User: The target is the anti-sigma factor antagonist from Halodesulfovibrio.

Target sequence: MKVTFEKKGVVGMLHADGSLDASTAQQFEVLCMEHIDEMALKIVINFEKVSYISSAGLRSILILMKKVKMKQGELVFANLSSTVYDVFKISGFISILRIEDSLQDAITSLEA

Starting nanobody, numbered sequentially like the target: EVQLVESGGGLVQAGGSLRLSCVASGIGANLDSMAWYRQPPGNERDWVATIFDEDIIYADSVKGRFTVSRDNAKNTLYLQMNSLEPEDTATYYCWDLDKKIWGQGTLVTVSS

Backbone model:
């Protein structure tokens, strides 16, 4: 699991690359929080290169969402594959997360 | 090999309570990551709640009225439904997020 960071204005973008499962979930959380702790309250996580997510991955996302909320930040997910989107849907995460089709839509939603 | 069987459905008056059970059986059965869904007559399945180990998330429509619990010794997932309303009428299903299997469902009817 790799997570890279770039900033566009006040929005921080995290690009996740790899599977999000029991062996990578903690690494994903730590890498995301390293950048989130340093910076912005407006965060986009790009899932374009995330092809698989397990229940352990879903739990790491829940933990991440709670940590961002504690800092009074905003978190938006973008570029979910149909497979990952279906997992978010069946688990109920569609009802509790902010999700956009593209990075630009996610950035726009945070700048509004 | 893994099977989920829901039970405990029935007819109950509005304001009443009911507890549903979902028993997981077969080689490899566990309750690590589970969800409850419901399908109102003539509608699609709606998400009710998801449990990950010790974390539980609920749909807004049931939050505060429904409680998920489990007994790992009995491989049984429970849904305690309180303050039932006619809109809670549905067939209730449990779902295993990891094994991607549904139970056969148990019908709950809430009369006014």
């Amino acid at each position: 699991m790799k997570v890279t960071f770039e900033k566009k204005g006040v929005v921080g973008m995290l690009h996740a690359d790899g599977s999000l499962d029991a062996s990578t979930a903690q690494q994903f959380e730590v890498l995301c929080m390293e950048h989130i702790d340093e910076m912005a309250l407006k965060i986009v996580i790009n899932f374009e290169k995330v092809s698989y997510i397990s229940s352990a991955g879903l739990r790491s996302i829940l933990i991440l969402m709670k940590k961002v909320k504690m800092k009074q930040g905003e978190l938006v997910f973008a570029n979910l594959s149909s497979t990952v989107y279906d997992v978010f849907k069946i688990s109920g995460f569609i009802s509790i997360l902010r999700i956009e089709d593209s990075l630009q839509d996610a950035i726009t939603s945070l700048e509004a | 090999e893994v099977q989920l069987v829901e039970s405990g459905g029935g007819l109950v008056q509005a304001g009443g309570s009911l507890r549903l059970s979902c028993v997981a059986s077969g080689i490899g059965a566990n309750l690590d990551s589970m969800a409850w869904y419901r399908q109102p007559p003539g509608n699609e399945r709606d998400w009710v709640a998801t449990i990950f180990d010790e974390d539980i998330i609920y749909a807004d429509s049931v939050k505060g009225r429904f409680t998920v619990s489990r007994d790992n010794a009995k491989n049984t997932l429970y849904l305690q439904m309180n303050s039932l309303e006619p809109e809670d009428t549905a067939t209730y299903y449990c779902w295993d997020l990891d094994k991607k299997i549904w139970g056969q469902g148990t019908l709950v009817t809430v009369s006014s």

All structures and binding effects here are computed predictions, not measurements.

What does F52I do to the nanobody?

Model: Computed binding goes up sharply. In CDR2, F52 lies against target S55, L58 and F93. Isoleucine keeps L58 and F93 and trades S55 for R59 and L62, suggesting that a compact, branched side chain fits this largely hydrophobic patch better than a ring. This mutant becomes the parent.

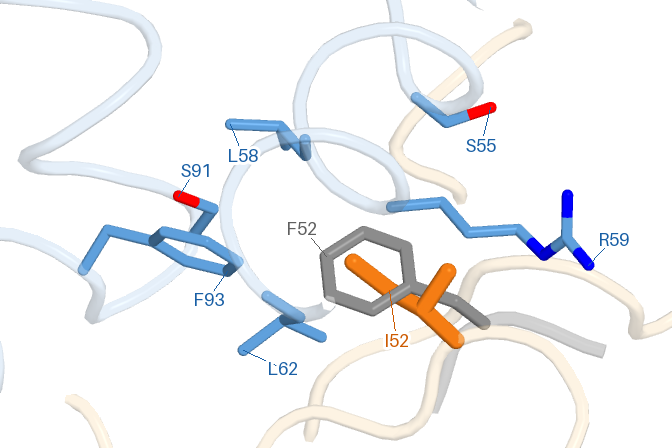
F52I, old side chain gray and new orange, with target residues including L58, R59, L62 and F93 in blue. These views use one predicted model apiece and draw its polar contacts as dashes; the text follows the consensus of the predictions, so the two can differ.

User: What about D53T+D55Y, also in CDR2?

Model: The modelled interface improves. The aspartates form salt bridges to target R59 and K66. T53 instead hydrogen-bonds to R59, while Y55 extends its position's contact with target L62 to R59 and I63. Binder E54 takes up a salt bridge to R59. Broader packing with charge pairing preserved may explain the gain, though neither substitution can be credited alone. Both carry forward.

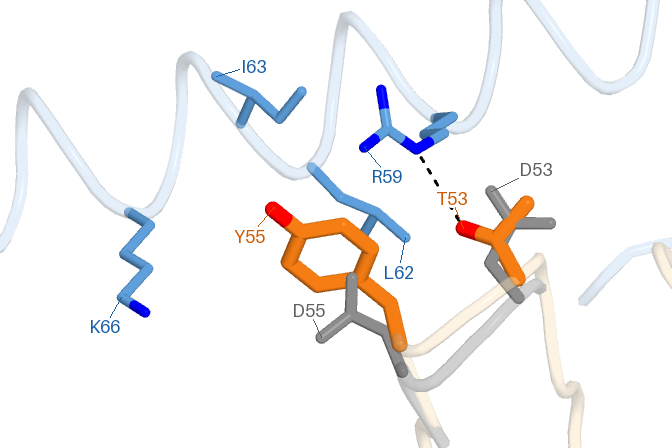
D53T+D55Y with target R59, L62, I63 and K66.

User: How does S33E fare in CDR1?

Model: It is predicted to destabilize the complex severely. Glutamate retains serine's hydrogen bond to target S55 and adds packing there, but binder D98 loses its own bond to S55. A second negative charge so near D98 may be the problem. The parent keeps S33.

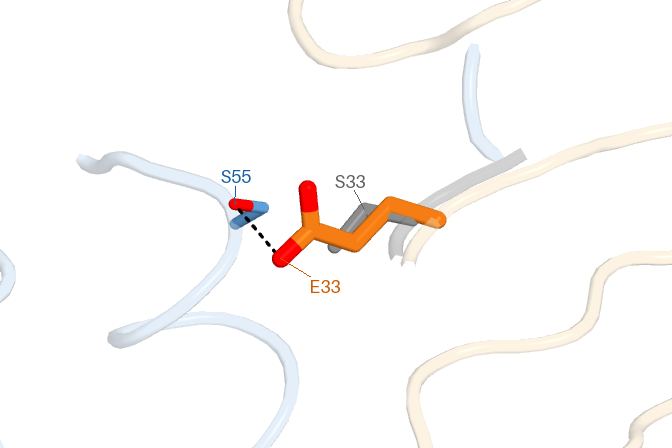
S33E beside target S55.

User: And W95Y in CDR3?

Model: This mutant is more likely to bind, by the model. Both rings rest on target I90, but with tyrosine, binder L97 reaches I90 too. The smaller ring perhaps lets its neighbor settle closer. Y95 joins the parent.

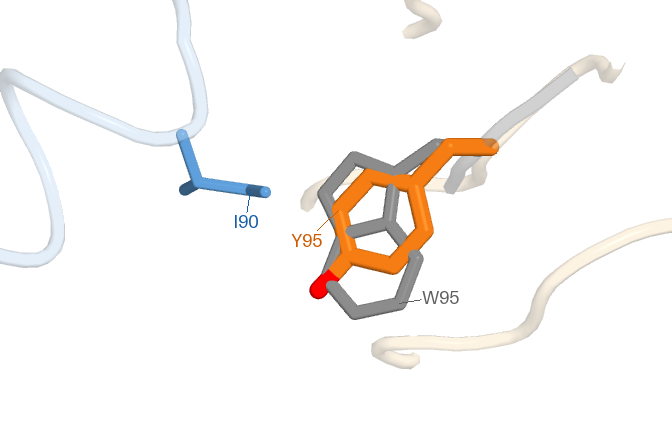
W95Y beside target I90.

User: What happens with I57K in CDR2?

Model: Computed binding drops steeply. I57 sits against target F93 and I96; lysine keeps I96 but exchanges F93 for L62. Framework W47 gains contact with target I96, and Y37 a hydrogen bond to the target's K89 backbone, yet these apparently cannot offset placing a charge among hydrophobic residues. I57 stays.

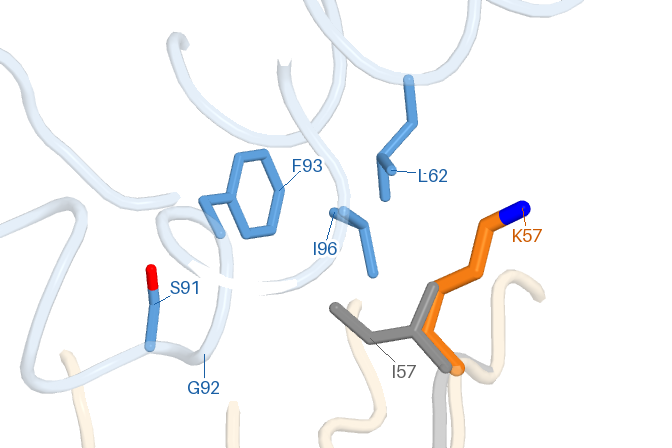
I57K with target L62, F93 and I96.

User: Does Y95L change anything?

Model: The prediction is essentially unchanged. Leucine covers target I90 as tyrosine does, so an aromatic ring seems unnecessary here. With no gain, the parent retains Y95.

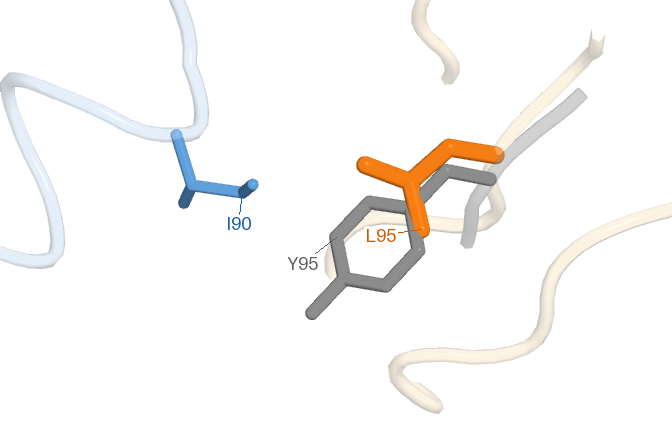
Y95L beside target I90.

User: And Y95A?

Model: The modelled interface deteriorates. Alanine has no lasting contact with the target, giving up I90. Binder Y37 and D98 gain hydrogen bonds to the target backbone at K89 and S55, respectively, without making up the loss. Position 95 probably needs enough bulk to reach I90, and tyrosine stays.

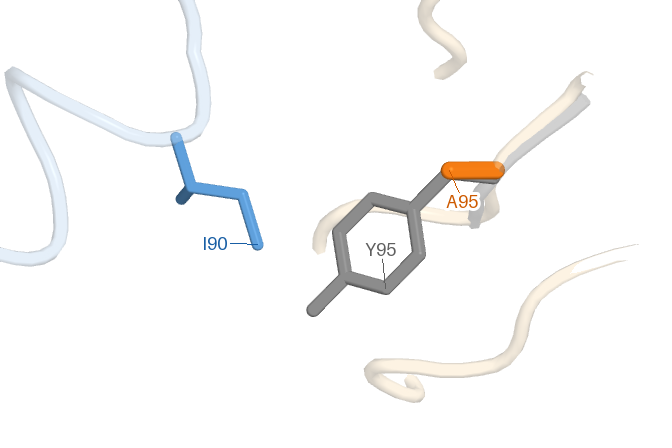
Y95A beside target I90.

User: What does S33D+T53A do?

Model: The pair is predicted to destabilize the complex. D33 still hydrogen-bonds to target S55, whereas A53 loses threonine's bond to target R59 and only grazes it. Either that loss or another acid at position 33 could be responsible, and the two cannot be separated here. Neither is kept.

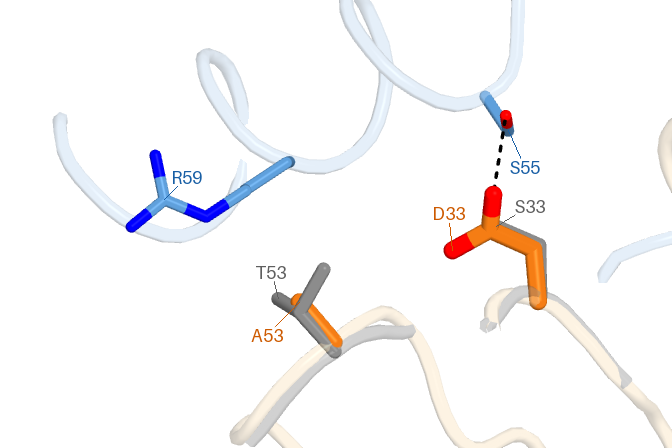
S33D+T53A with target S55 and R59.

User: How about Y55K?

Model: Computed binding holds about level. In the current parent, Y55 spans target R59, L62, I63 and K66. Lysine keeps only L62 and brings its positive charge near K66, while binder I52 picks up target S55. The contacts do not explain why this costs so little. Y55 remains.

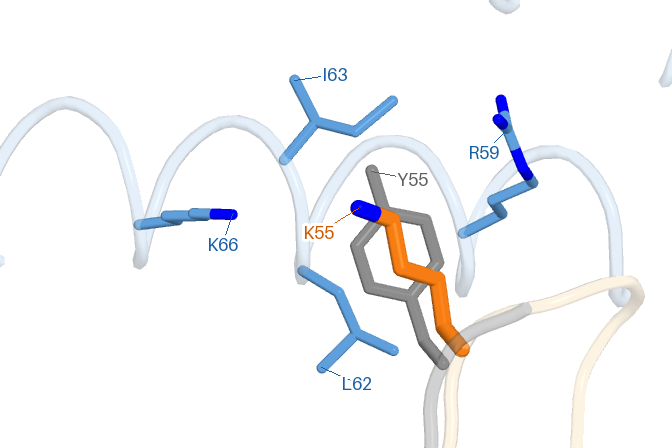
Y55K with target R59, L62, I63 and K66.

User: What is the effect of S33Y?

Model: The mutant is about as likely to bind as the parent, by the model. Tyrosine replaces serine's hydrogen bond with packing against target S55 and A56, and binder I52 gains target L62. Binder D98 loses its bond to S55, as with S33E, so that loss alone is unlikely to explain the glutamate result. The parent is unchanged.

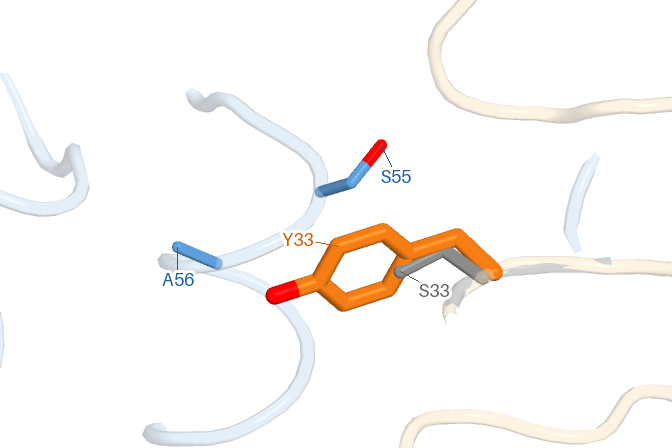
S33Y with target S55 and A56.

User: And L97F in CDR3?

Model: Computed binding goes down. L97 contacts target I90 and S91; phenylalanine keeps S91 but leaves I90 for S55 and L58. Covering I90 seems to be worth more than those new contacts, and L97 stays.

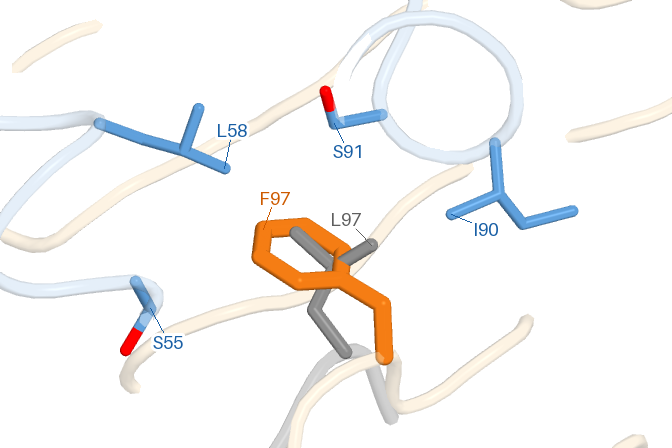
L97F with target S55, L58, I90 and S91.

User: What about I52Y?

Model: The modelled interface deteriorates badly. Like the original phenylalanine, tyrosine touches target S55, L58 and F93 and misses R59, which isoleucine reaches. Binder T53 also stops packing against R59. A ring here probably keeps CDR2 from seating closely on the helix. The parent keeps I52.

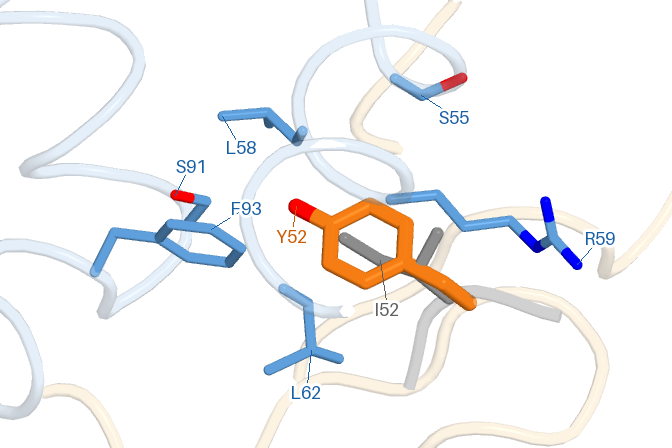
I52Y with target S55, L58, R59 and F93.

User: How does T50N fare in CDR2?

Model: It is much less likely to bind, by the model. Asparagine preserves threonine's hydrogen bond to the target's S91 backbone, but binder W47 loses target S91 and binder L97 loses target I90. Although I52 gains target L62, threonine's shape appears important for the surrounding packing. T50 is retained.

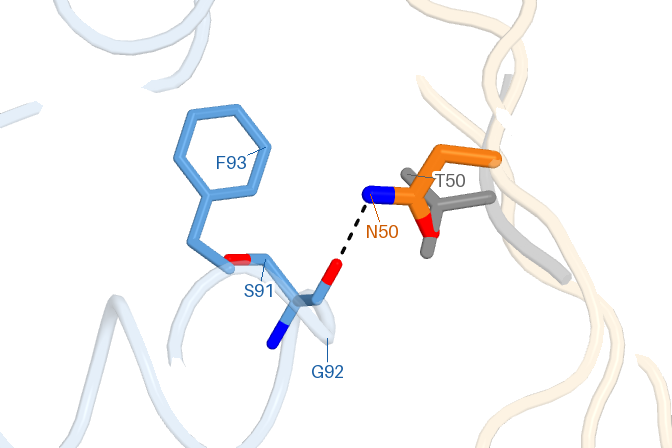
T50N with target S91, G92 and F93.

User: What does T53W+Y55W give?

Model: The modelled interface is neither better nor worse. W53 gives up the hydrogen bond to target R59 but lies across S55, A56 and R59, while W55 covers the same target residues as tyrosine. There seems to be room for large rings, with no net benefit, so the parent stands.

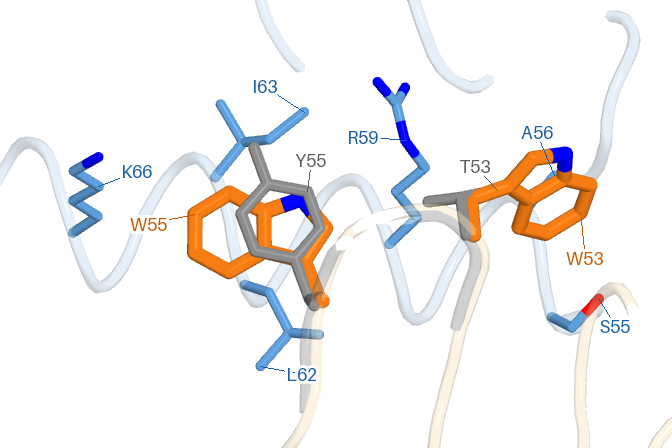
T53W+Y55W with target S55, A56, R59, L62, I63 and K66.

User: And S33H?

Model: Computed binding hardly moves. Histidine leans on target S55 without serine's hydrogen bond, and binder I52 swaps target F93 for L62. As with tyrosine, a ring appears tolerable here, but it is not adopted.

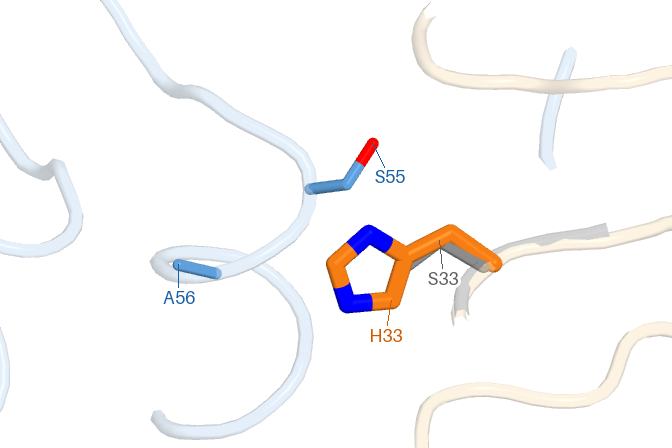
S33H with target S55 and A56.

User: What happens with L97Q?

Model: A strong destabilization of the complex is predicted. Glutamine keeps target S91 but loses I90, and binder S33 no longer hydrogen-bonds to target S55. Both replacements for L97 give up I90, and the polar one fares worse, which suggests a need for hydrophobic contact. Leucine stays.

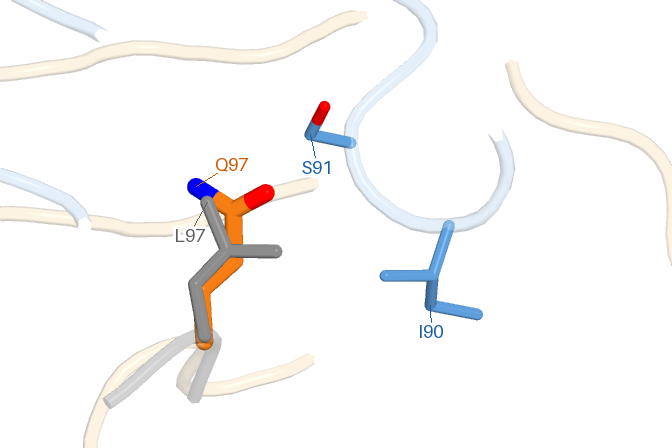
L97Q with target I90 and S91.

User: How about S33A?

Model: Computed binding stays about the same. Alanine merely brushes target S55, so serine's hydrogen bond looks dispensable. Since small and large uncharged residues are both tolerated, charge is the likelier trouble with the acidic mutants. The parent still has S33.

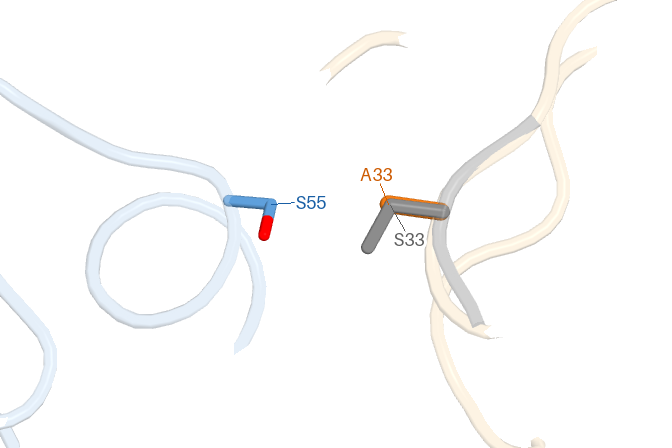
S33A beside target S55.

User: And I52D+Y55F?

Model: Computed binding falls a long way. D52 abandons target L58 and F93 and scarcely reaches S55 and R59. F55 keeps target R59 and L62 but trades I63 and K66 for F93, and binder E54 packs against R59 in place of T53. Given the tolerance at position 55, an acid in the hydrophobic patch is the likelier cause, though this mutant does not isolate it. Neither substitution is kept.

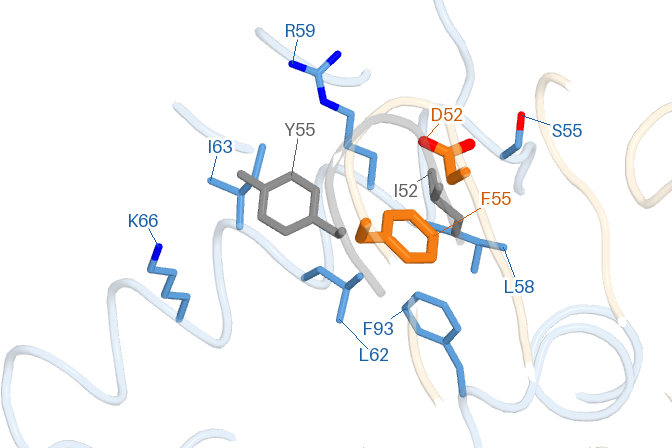
I52D+Y55F with target L58, R59, L62, I63, K66 and F93.

User: Which design comes out best overall?

Model: The one carrying F52I+D53T+D55Y+W95Y. By the model, it is far more likely to bind than the starting nanobody, and its interface is predicted with confidence.

Final sequence: EVQLVESGGGLVQAGGSLRLSCVASGIGANLDSMAWYRQPPGNERDWVATIITEYIIYADSVKGRFTVSRDNAKNTLYLQMNSLEPEDTATYYCYDLDKKIWGQGTLVTVSS

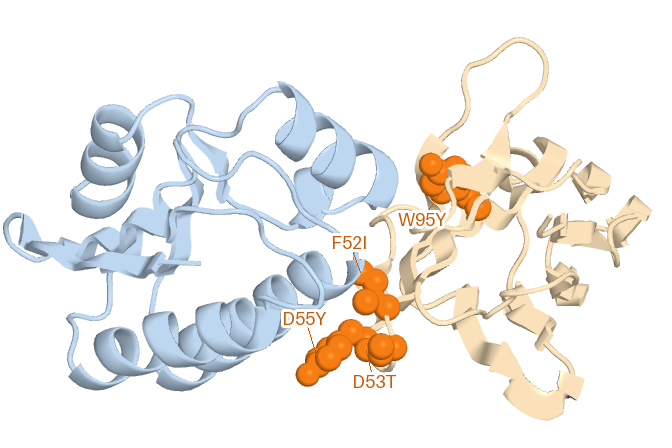
The whole final complex, target pale blue and binder pale orange, with side chains that differ from the start as orange spheres.

User: What does this target want from a binder?

Model: The predictions favor well-fitted hydrophobic side chains on two patches. Around target L58, F93 and I96, they favor isoleucine at binder positions 52 and 57. Around target I90, they favor leucine at 97 and tyrosine or leucine at 95, alongside framework Y37 and W102. Between the patches, binder T50 hydrogen-bonds to the target's S91 backbone, and asparagine is a poor stand-in despite making the same bond.

Along target R59, L62, I63 and K66, the model prefers binder T53 and Y55 together over the original aspartates, with E54 supplying a salt bridge. This edge is forgiving, accepting lysine at 55 or tryptophan at both 53 and 55. Binder position 33 likewise takes serine, alanine, histidine or tyrosine.

The predictions argue against acids at binder position 33, rings and probably acids at 52, lysine at 57, a side chain too short to reach target I90 at 95, and replacements at 97 that let go of I90.